# Designing a minibinder against a bacterial BMC domain

A lysine projects from a helix at the edge of this binding site, offering a positive charge and a long aliphatic stem beside a partly hydrophobic sheet. It belongs to the target, a bacterial BMC circularly permuted domain-containing protein.

Target sequence: MVELDEKTRIIQEFVPGKQVTLAHVIASPVTQLYEKLGLIDGEGAIGIFTITPSEAAMIAADVASKAADVSIGFVDRFNGSLVITGDVAAVEASLHDVMSVLCDKMGFASAPITKT

Starting binder, 93 residues: SIVRRLKDVFDDFLEKRKGKKISDDDVDDLVKKALDIIKEHIKENGRDVAFKINIWENKKGFVLILFSFSSPKENLSGAYLYDKDDKVLIKLN

Predicted starting complex, target first:
């Protein structure tokens, strides 16, 4: 698990309600990216979310971990970020399930899932 | 468009500094420039937008920068890793 001793800067000037603001998959991270991010499992794809309100990141983490075989790299309820790891199919399935729960069921505005 | 302006800010910063050391102040200036563009856009075009930037730093000196902008017609997201020791900024997306 990544250490939680961190600085966070959130700037929201007219965010309409609740929203998933970023959803991204790094399908094939470069060799040492895991180490640089402080992730425990140094293999597979990396999934990244940012979410408003920030506390909903905890809901997203729970959904993601139940949806597929992924590990939570970190979750930050104060800045609303979530990083997950696993094989690319698992990470993608988790991100899609998080979007379904937050956006389709809880009424969050969505963002496109992007992949590199 | 604002998405093109924002994308150009980040892409131009990385191109100009390719192979060069990037300081904490350089990163702060990059973030401030992006925020100024968004503030100007909201002032001129109203409030039908969403913007968020998250900056997270671990104890090893790696800084994750997560940025998003959205409007009814266009979206932009960015993810960057800043390595404070090696002074390099890596685009993740």
């Amino acid at each position: 698990m990544v250490e939680l001793d961190e600085k966070t800067r959130i700037i929201q000037e007219f965010v309409p309600g609740k929203q998933v603001t970023l959803a991204h998959v790094i399908a094939s991270p470069v060799t040492q990216l895991y180490e640089k991010l402080g992730l425990i499992d140094g293999e597979g794809a990396i999934g990244i979310f940012t979410i408003t309100p920030s506390e909903a990141a905890m809901i997203a983490a729970d959904v993601a971990s139940k949806a597929a075989d992924v590990s939570i790299g970190f979750v930050d309820r104060f800045n609303g970020s979530l990083v997950i790891t696993g094989d690319v199919a698992a990470v993608e399935a988790s991100l899609h399930d998080v979007m379904s729960v937050l956006c389709d069921k809880m009424g969050f505005a969505s963002a496109p899932i992007t992949k590199t | 468009s604002i998405v093109r302006r924002l994308k150009d800010v980040f892409d131009d910063f990385l191109e100009k500094r390719k192979g060069k050391k990037i300081s904490d102040d350089d990163v702060d200036d990059l973030v401030k420039k992006a925020l100024d563009i968004i503030k100007e856009h909201i002032k001129e075009n109203g409030r039908d937008v969403a913007f968020k930037i998250n900056i997270w730093e671990n104890k090893k000196g790696f800084v994750l920068i997560l940025f998003s902008f959205s409007s009814p017609k266009e979206n932009l997201s960015g993810a960057y890793l800043y390595d404070k020791d090696d002074k390099v900024l890596i685009k993740l997306n």

All structures and shifts in binding described here are computed, and none has been checked by measurement. Each step changes the current lead, the best binder so far, and is compared with it. Residues belong to the binder unless labelled as the target's.

## The binder's sheet

Step 1, Asp83Lys in strand 3, weakens predicted affinity. Asp83 forms a salt bridge with target Lys36, and the variant cannot be placed reliably, perhaps because the lysines repel.

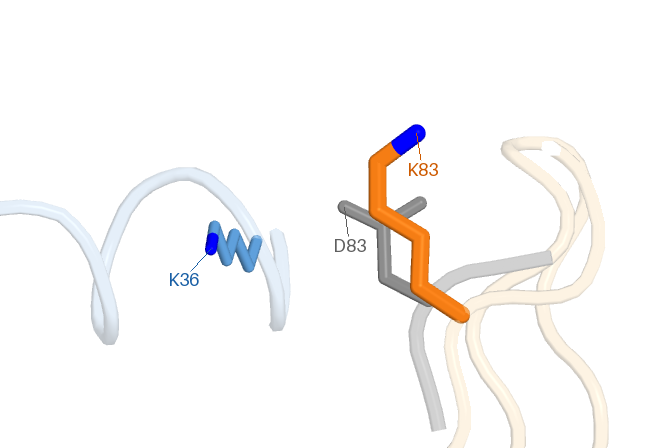
Asp83Lys beside target Lys36, with the old side chain gray, the new one orange and the target blue. Here and below, any dashes link polar atoms that lie close in one sampled model; the text follows the consensus of the predictions, so the two can differ.

Step 2, Trp56Arg in strand 1, is predicted to help binding greatly and becomes the current lead. Arginine keeps tryptophan's contact with target Phe74 and adds salt bridges to target Glu6 and Asp76. These apparently outweigh the loss of Asp83's bridge.

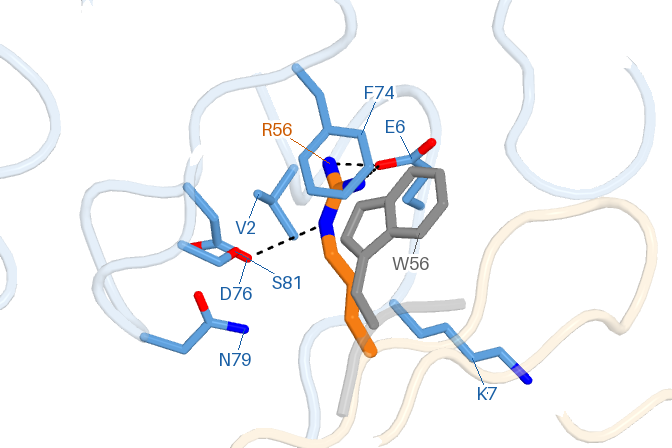
Trp56Arg with target Glu6, Phe74 and Asp76.

Step 3 sets Asp83Asn against the current lead, and the computed advantage stays with the lead. Asp83 now only grazes target Lys36, while asparagine has no lasting contact. The negative charge may be useful even at a distance.

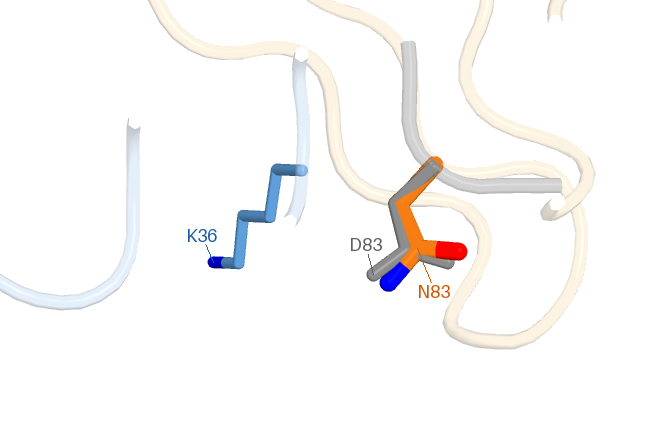
Asp83Asn near target Lys36.

Step 4, Glu57Asn in strand 1, gives a binder modelled as impaired. The backbone hydrogen bond with target Lys7 survives, but the shorter, neutral side chain no longer rests against that lysine, a plausible cost.

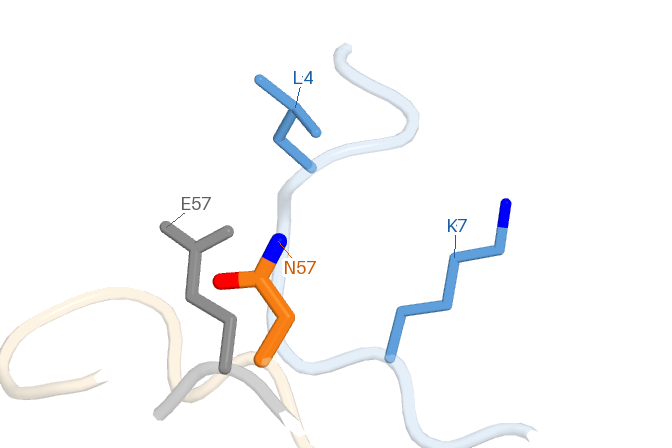
Glu57Asn with target Leu4 and Lys7.

With Phe51His in step 5, predicted binding drops sharply. This strand 1 position keeps its contacts with target Gln12 and Phe14 but loses target Glu13, and neighbouring Val49 and Ala50 lose packing too. A smaller, more polar ring seems to support this strand pairing poorly.

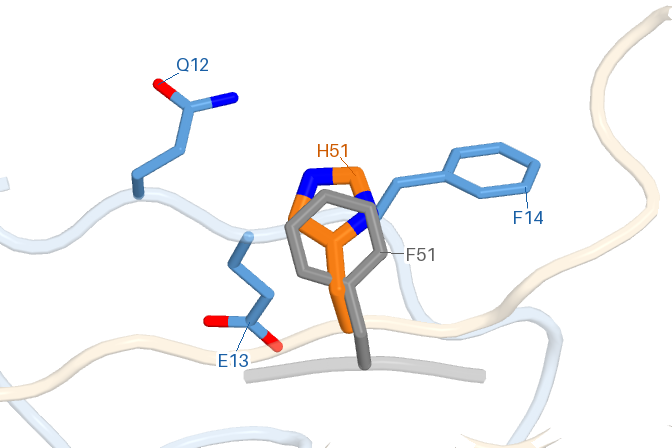
Phe51His along target Gln12, Glu13 and Phe14.

Step 6 combines Arg56Trp with Phe62Asp in strand 2, and is calculated to disfavor the complex. Asp62 stays against target Lys36 and adds a salt bridge. Trp56 touches target Arg9 and Phe74 but forfeits arginine's bridges, the likely cost given step 2.

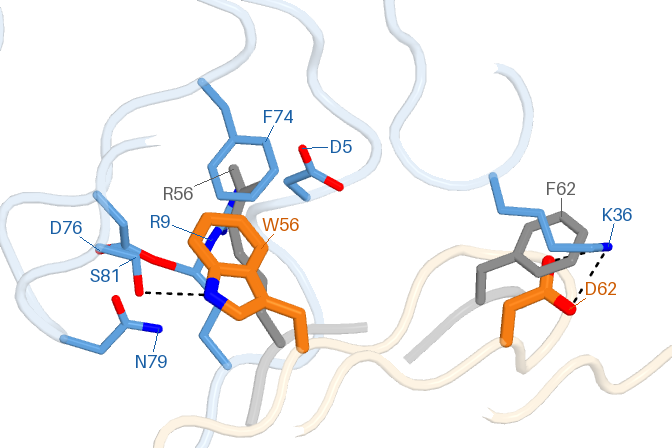
Arg56Trp and Phe62Asp with target Arg9, Lys36, Phe74 and Asp76.

Step 7, Ile53Glu with Arg56Trp, improves predicted affinity, and both are carried forward. Ile53 pairs through its backbone with target Gln12, whereas Glu53 forms a salt bridge with target Arg9 and lies against target Ile11. The binder shifts, settling Trp56 among target Leu37, Ile48, Phe74 and Val83, with a hydrogen bond to target Ser81. This design differs from the start only by Glu53, so the glutamate appears to promote a pose that buries the indole.

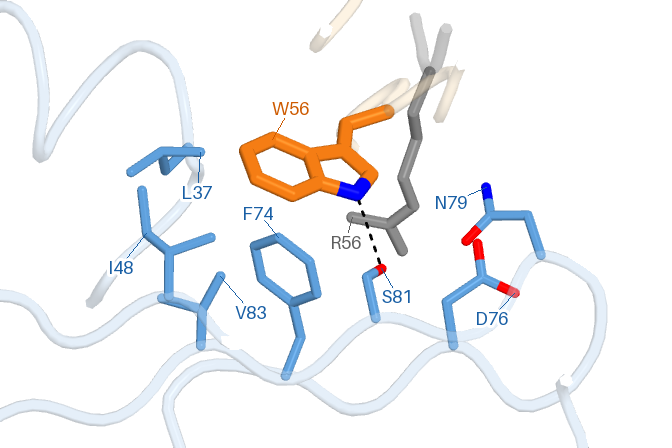
Arg56Trp among target Leu37, Ile48, Phe74, Ser81 and Val83.

## Strand 2, helix 2 and their neighbours

Step 8 brings Leu35Trp, Phe62Trp, Leu64Glu and Lys84Gln, together predicted to hurt binding. Position 35 in helix 2 switches from target Gln12 to target Phe14, Trp62 stays on target Lys36, and loop position 84 remains unengaged. Glu64 keeps target Lys36 but loses leucine's hydrophobic contact with target Leu37, and Trp56 loses target Ile48 and Ser81. No single change can be blamed.

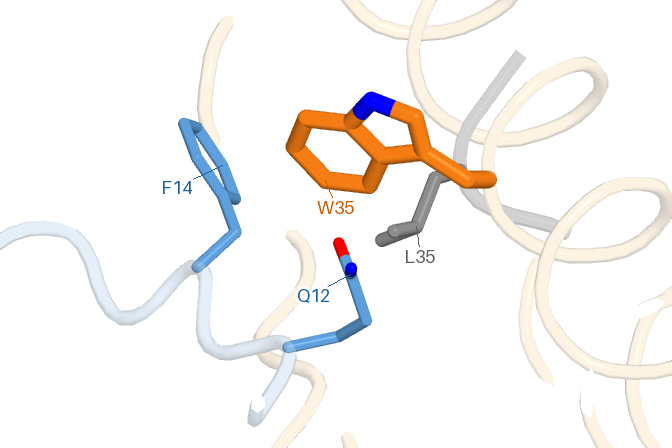
Leu35Trp with target Gln12 and Phe14.

Step 9 compares Phe62Asp alone with the current lead, which holds a large computed advantage. Aspartate adds a salt bridge to the existing contact with target Lys36, but the binder moves and Trp56 loses its packing with target Ile48 and hydrogen bond to target Ser81. The charge pair apparently cannot repay that disturbance.

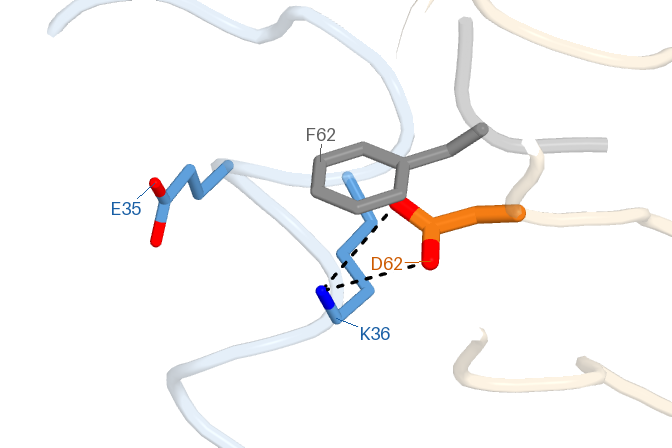
Phe62Asp beside target Glu35 and Lys36.

Step 10, Lys21Pro, yields a binder predicted to be severely impaired. Neither residue holds a target contact from this loop, yet the pose moves and Trp56 suffers the same losses. Proline's restricted backbone may act indirectly through the binder's fold.

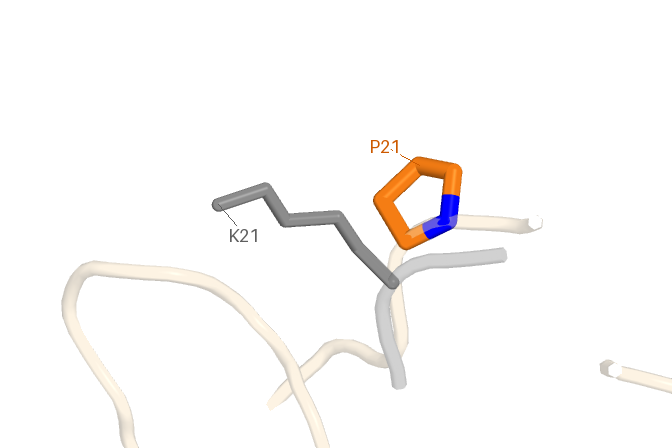
Lys21Pro, with the old binder overlaid on the new pose and no target residue nearby.

With Lys52His in step 11, predicted binding stays roughly level, and the lead keeps lysine. From strand 1, Lys52 forms a salt bridge with target Glu13, bonds to the backbone of target Asn79 and touches target Thr21 and Thr50. Histidine instead hydrogen bonds to target Thr21 and packs against it and target Ile51, seemingly an even trade.

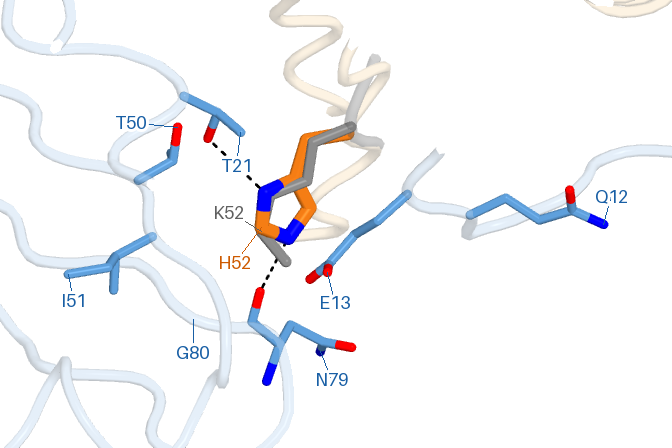
Lys52His with target Glu13, Thr21, Ile51 and Asn79.

Step 12 combines Asp28Glu, Asn54Met, Ile55Ala and Asn93Gln, and calculations strongly disfavor the complex. In the lead, Asn54 bonds to the backbone of target Asn79 and terminal Asn93 to target Thr114, while Asp28 and Ile55 only skim the region around target Arg9. The variant has no dependable pose, leaving the cause unresolved.

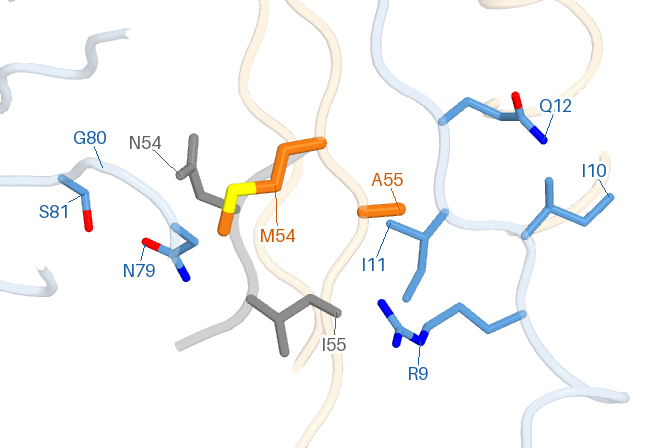
Asn54Met and Ile55Ala overlaid on the earlier pose, near target Arg9, Ile11 and Asn79.

Step 13, with Asp24Val, Phe51Gln, Asp83Pro and Leu92Phe, greatly weakens predicted affinity, and the binder's placement becomes uncertain. In the lead, Asp24 has no stable partner and Asp83 pairs with target Lys36. Phe51 bonds through its backbone to target Phe14, as Leu92 does to target His24 and Thr116. Proline in a strand and loss of the Phe51 ring are both suspects, though neither is isolated.

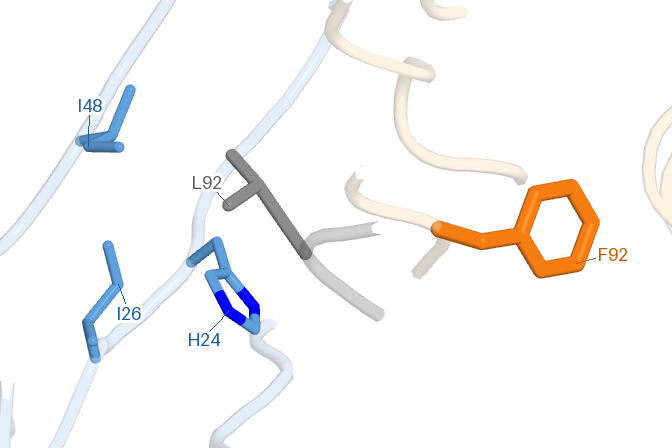
Leu92Phe overlaid on the earlier pose, near target His24, Ile26 and Ile48.

Step 14, Gly61Trp in strand 2, is predicted to hurt binding badly. Glycine makes no lasting target contact, and the variant finds no convincing docking position. The fold may lack room for an indole or need glycine's backbone freedom.

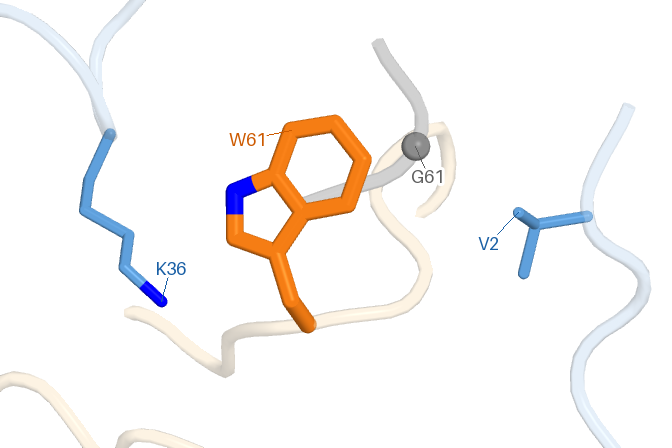
Gly61Trp overlaid on the earlier pose, near target Val2 and Lys36.

Step 15 sets Asp24Glu, Asn54Met, Phe62Asp and Glu74Asp against the current lead, and the predicted advantage goes to the variant, which takes over. From helix 2, the longer Glu24 reaches target Arg9 for a salt bridge, although it also approaches like-charged target Glu6. Met54 exchanges asparagine's hydrogen bond for packing against target Thr50 and Asn79. Asp62 stays on target Lys36, loop residue 74 loses its faint touch on target Pro112, and Asp28 gains a bridge to target Arg9. Credit belongs to the group, even though two members appear in earlier losing variants.

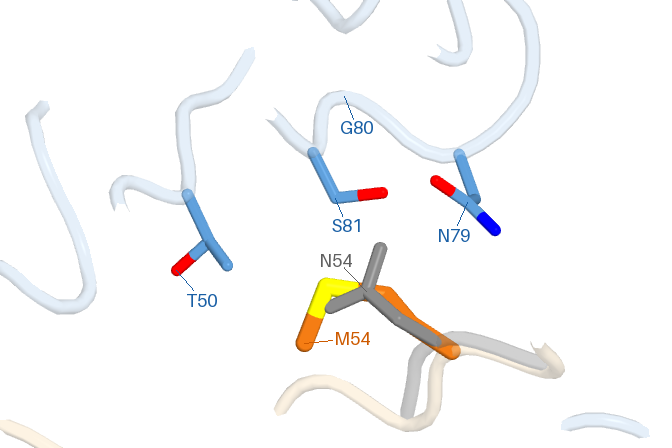
Asn54Met with target Thr50, Asn79 and Ser81.

Step 16, Lys60Asn with Leu64Asp, gives a binder modelled as much poorer. Loop position 60 gives up a marginal contact with target Glu35. Leu64 lies against target Lys36 and Leu37, whereas aspartate scarcely reaches the lysine, and Trp56 again loses contacts. Together with step 8, this suggests that position 64 suits a hydrophobic residue.

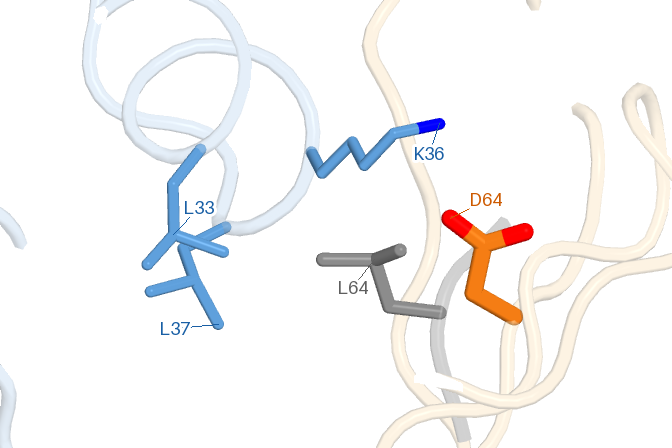
Leu64Asp with target Leu33, Lys36 and Leu37.

## Along the target's C-terminal stretch

With Phe67Trp and Asn93Ser in step 17, predicted binding falls steeply. Position 67 in strand 2 loses its glancing contact with target Arg9, and Ser93 touches target Thr114 without asparagine's hydrogen bond. Hydrogen bonds from Ile55 to target Asn79 and Asp86 to target Gln32 also vanish. The modest local differences do not fully explain so large a drop.

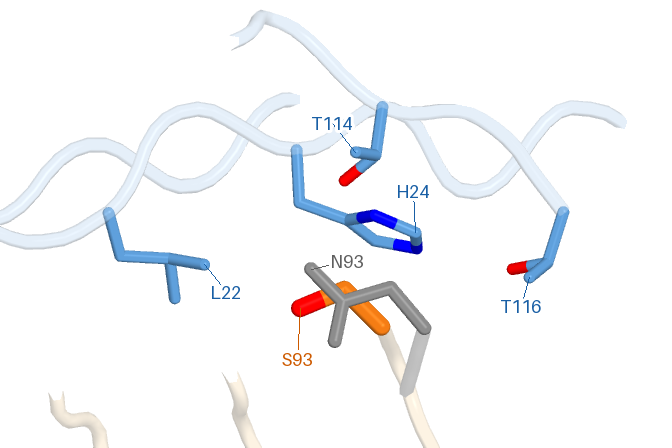
Asn93Ser with target His24, Thr114 and Thr116.

Step 18, Leu76Glu in strand 3, is calculated to favor the complex and joins the current lead. Either side chain only brushes target Pro112, but Ser77 now rests on that proline, and Glu24 no longer sits close to target Glu6. The benefit is probably indirect.

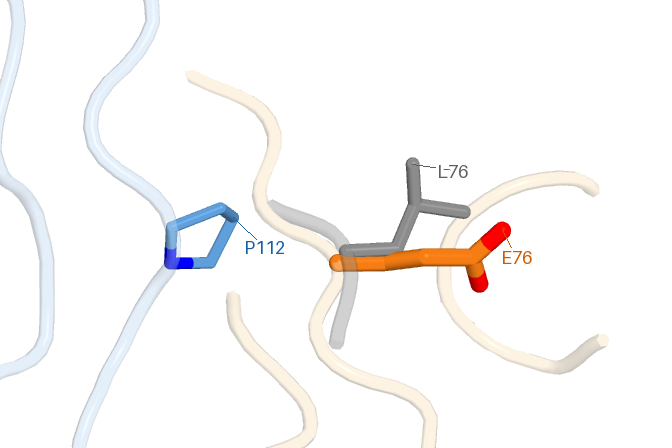
Leu76Glu beside target Pro112.

Step 19, Ala50Ser with Leu92Phe, weakens predicted affinity. Ser50 keeps alanine's contact with target Val15 and adds a hydrogen bond to target Gln19. Phe92 retains the backbone bonds and adds packing against target His24, Ile26 and Ile48. Losses elsewhere may outweigh these gains: Glu24 and Ile65 release target Arg9, and Leu66 leaves target Leu22.

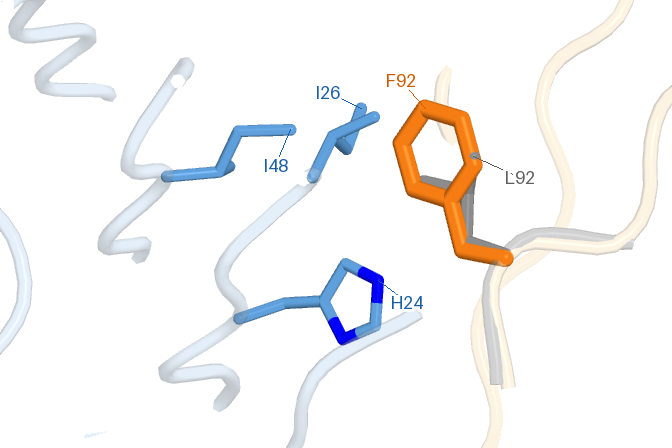
Leu92Phe with target His24, Ile26 and Ile48.

## The whole interface

The best design comes from step 18. It carries Asp24Glu, Ile53Glu, Asn54Met, Phe62Asp, Glu74Asp and Leu76Glu, and is predicted to bind far better than the start, with a confidently modelled interface.

Final sequence: SIVRRLKDVFDDFLEKRKGKKISEDDVDDLVKKALDIIKEHIKENGRDVAFKEMIWENKKGDVLILFSFSSPKDNESGAYLYDKDDKVLIKLN

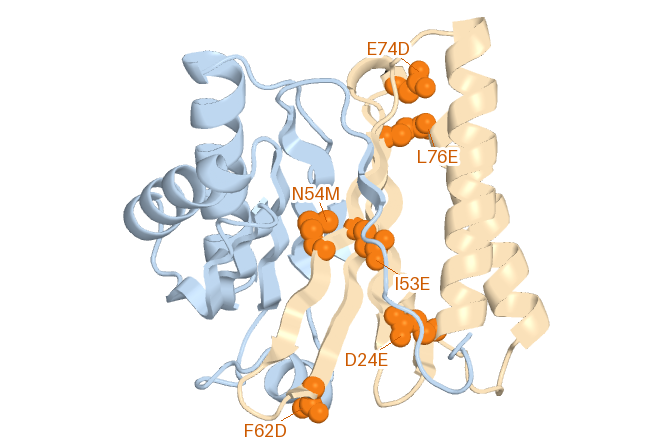
The final complex, with the target pale blue, the binder pale orange and side chains that differ from the start as orange spheres.

The predictions favor a hydrophobic centre flanked by acids. Trp56 sits among target Leu37, Ile48, Phe74 and Val83, with Leu64 against the target's helix and Met54 on its sheet. Glu24, Asp28 and Glu53 surround target Arg9, while Asp62, Asp83 and Asp86 meet target Lys36. Phe51 and Glu53 pair through their backbones with the target strand carrying Gln12 and Phe14, and position 52 accepts lysine or histidine.

They disfavor polar replacements for Phe51, removal of the charge at 83, proline at 21 and tryptophan at 61. Acids at 64 and replacements for Asn93 also look unfavorable, though they appear only alongside other changes. Asp62 depends on context and fares poorly alone. In these models, a new salt bridge or larger ring is rarely worth loosening Trp56 or the contacts around target Arg9.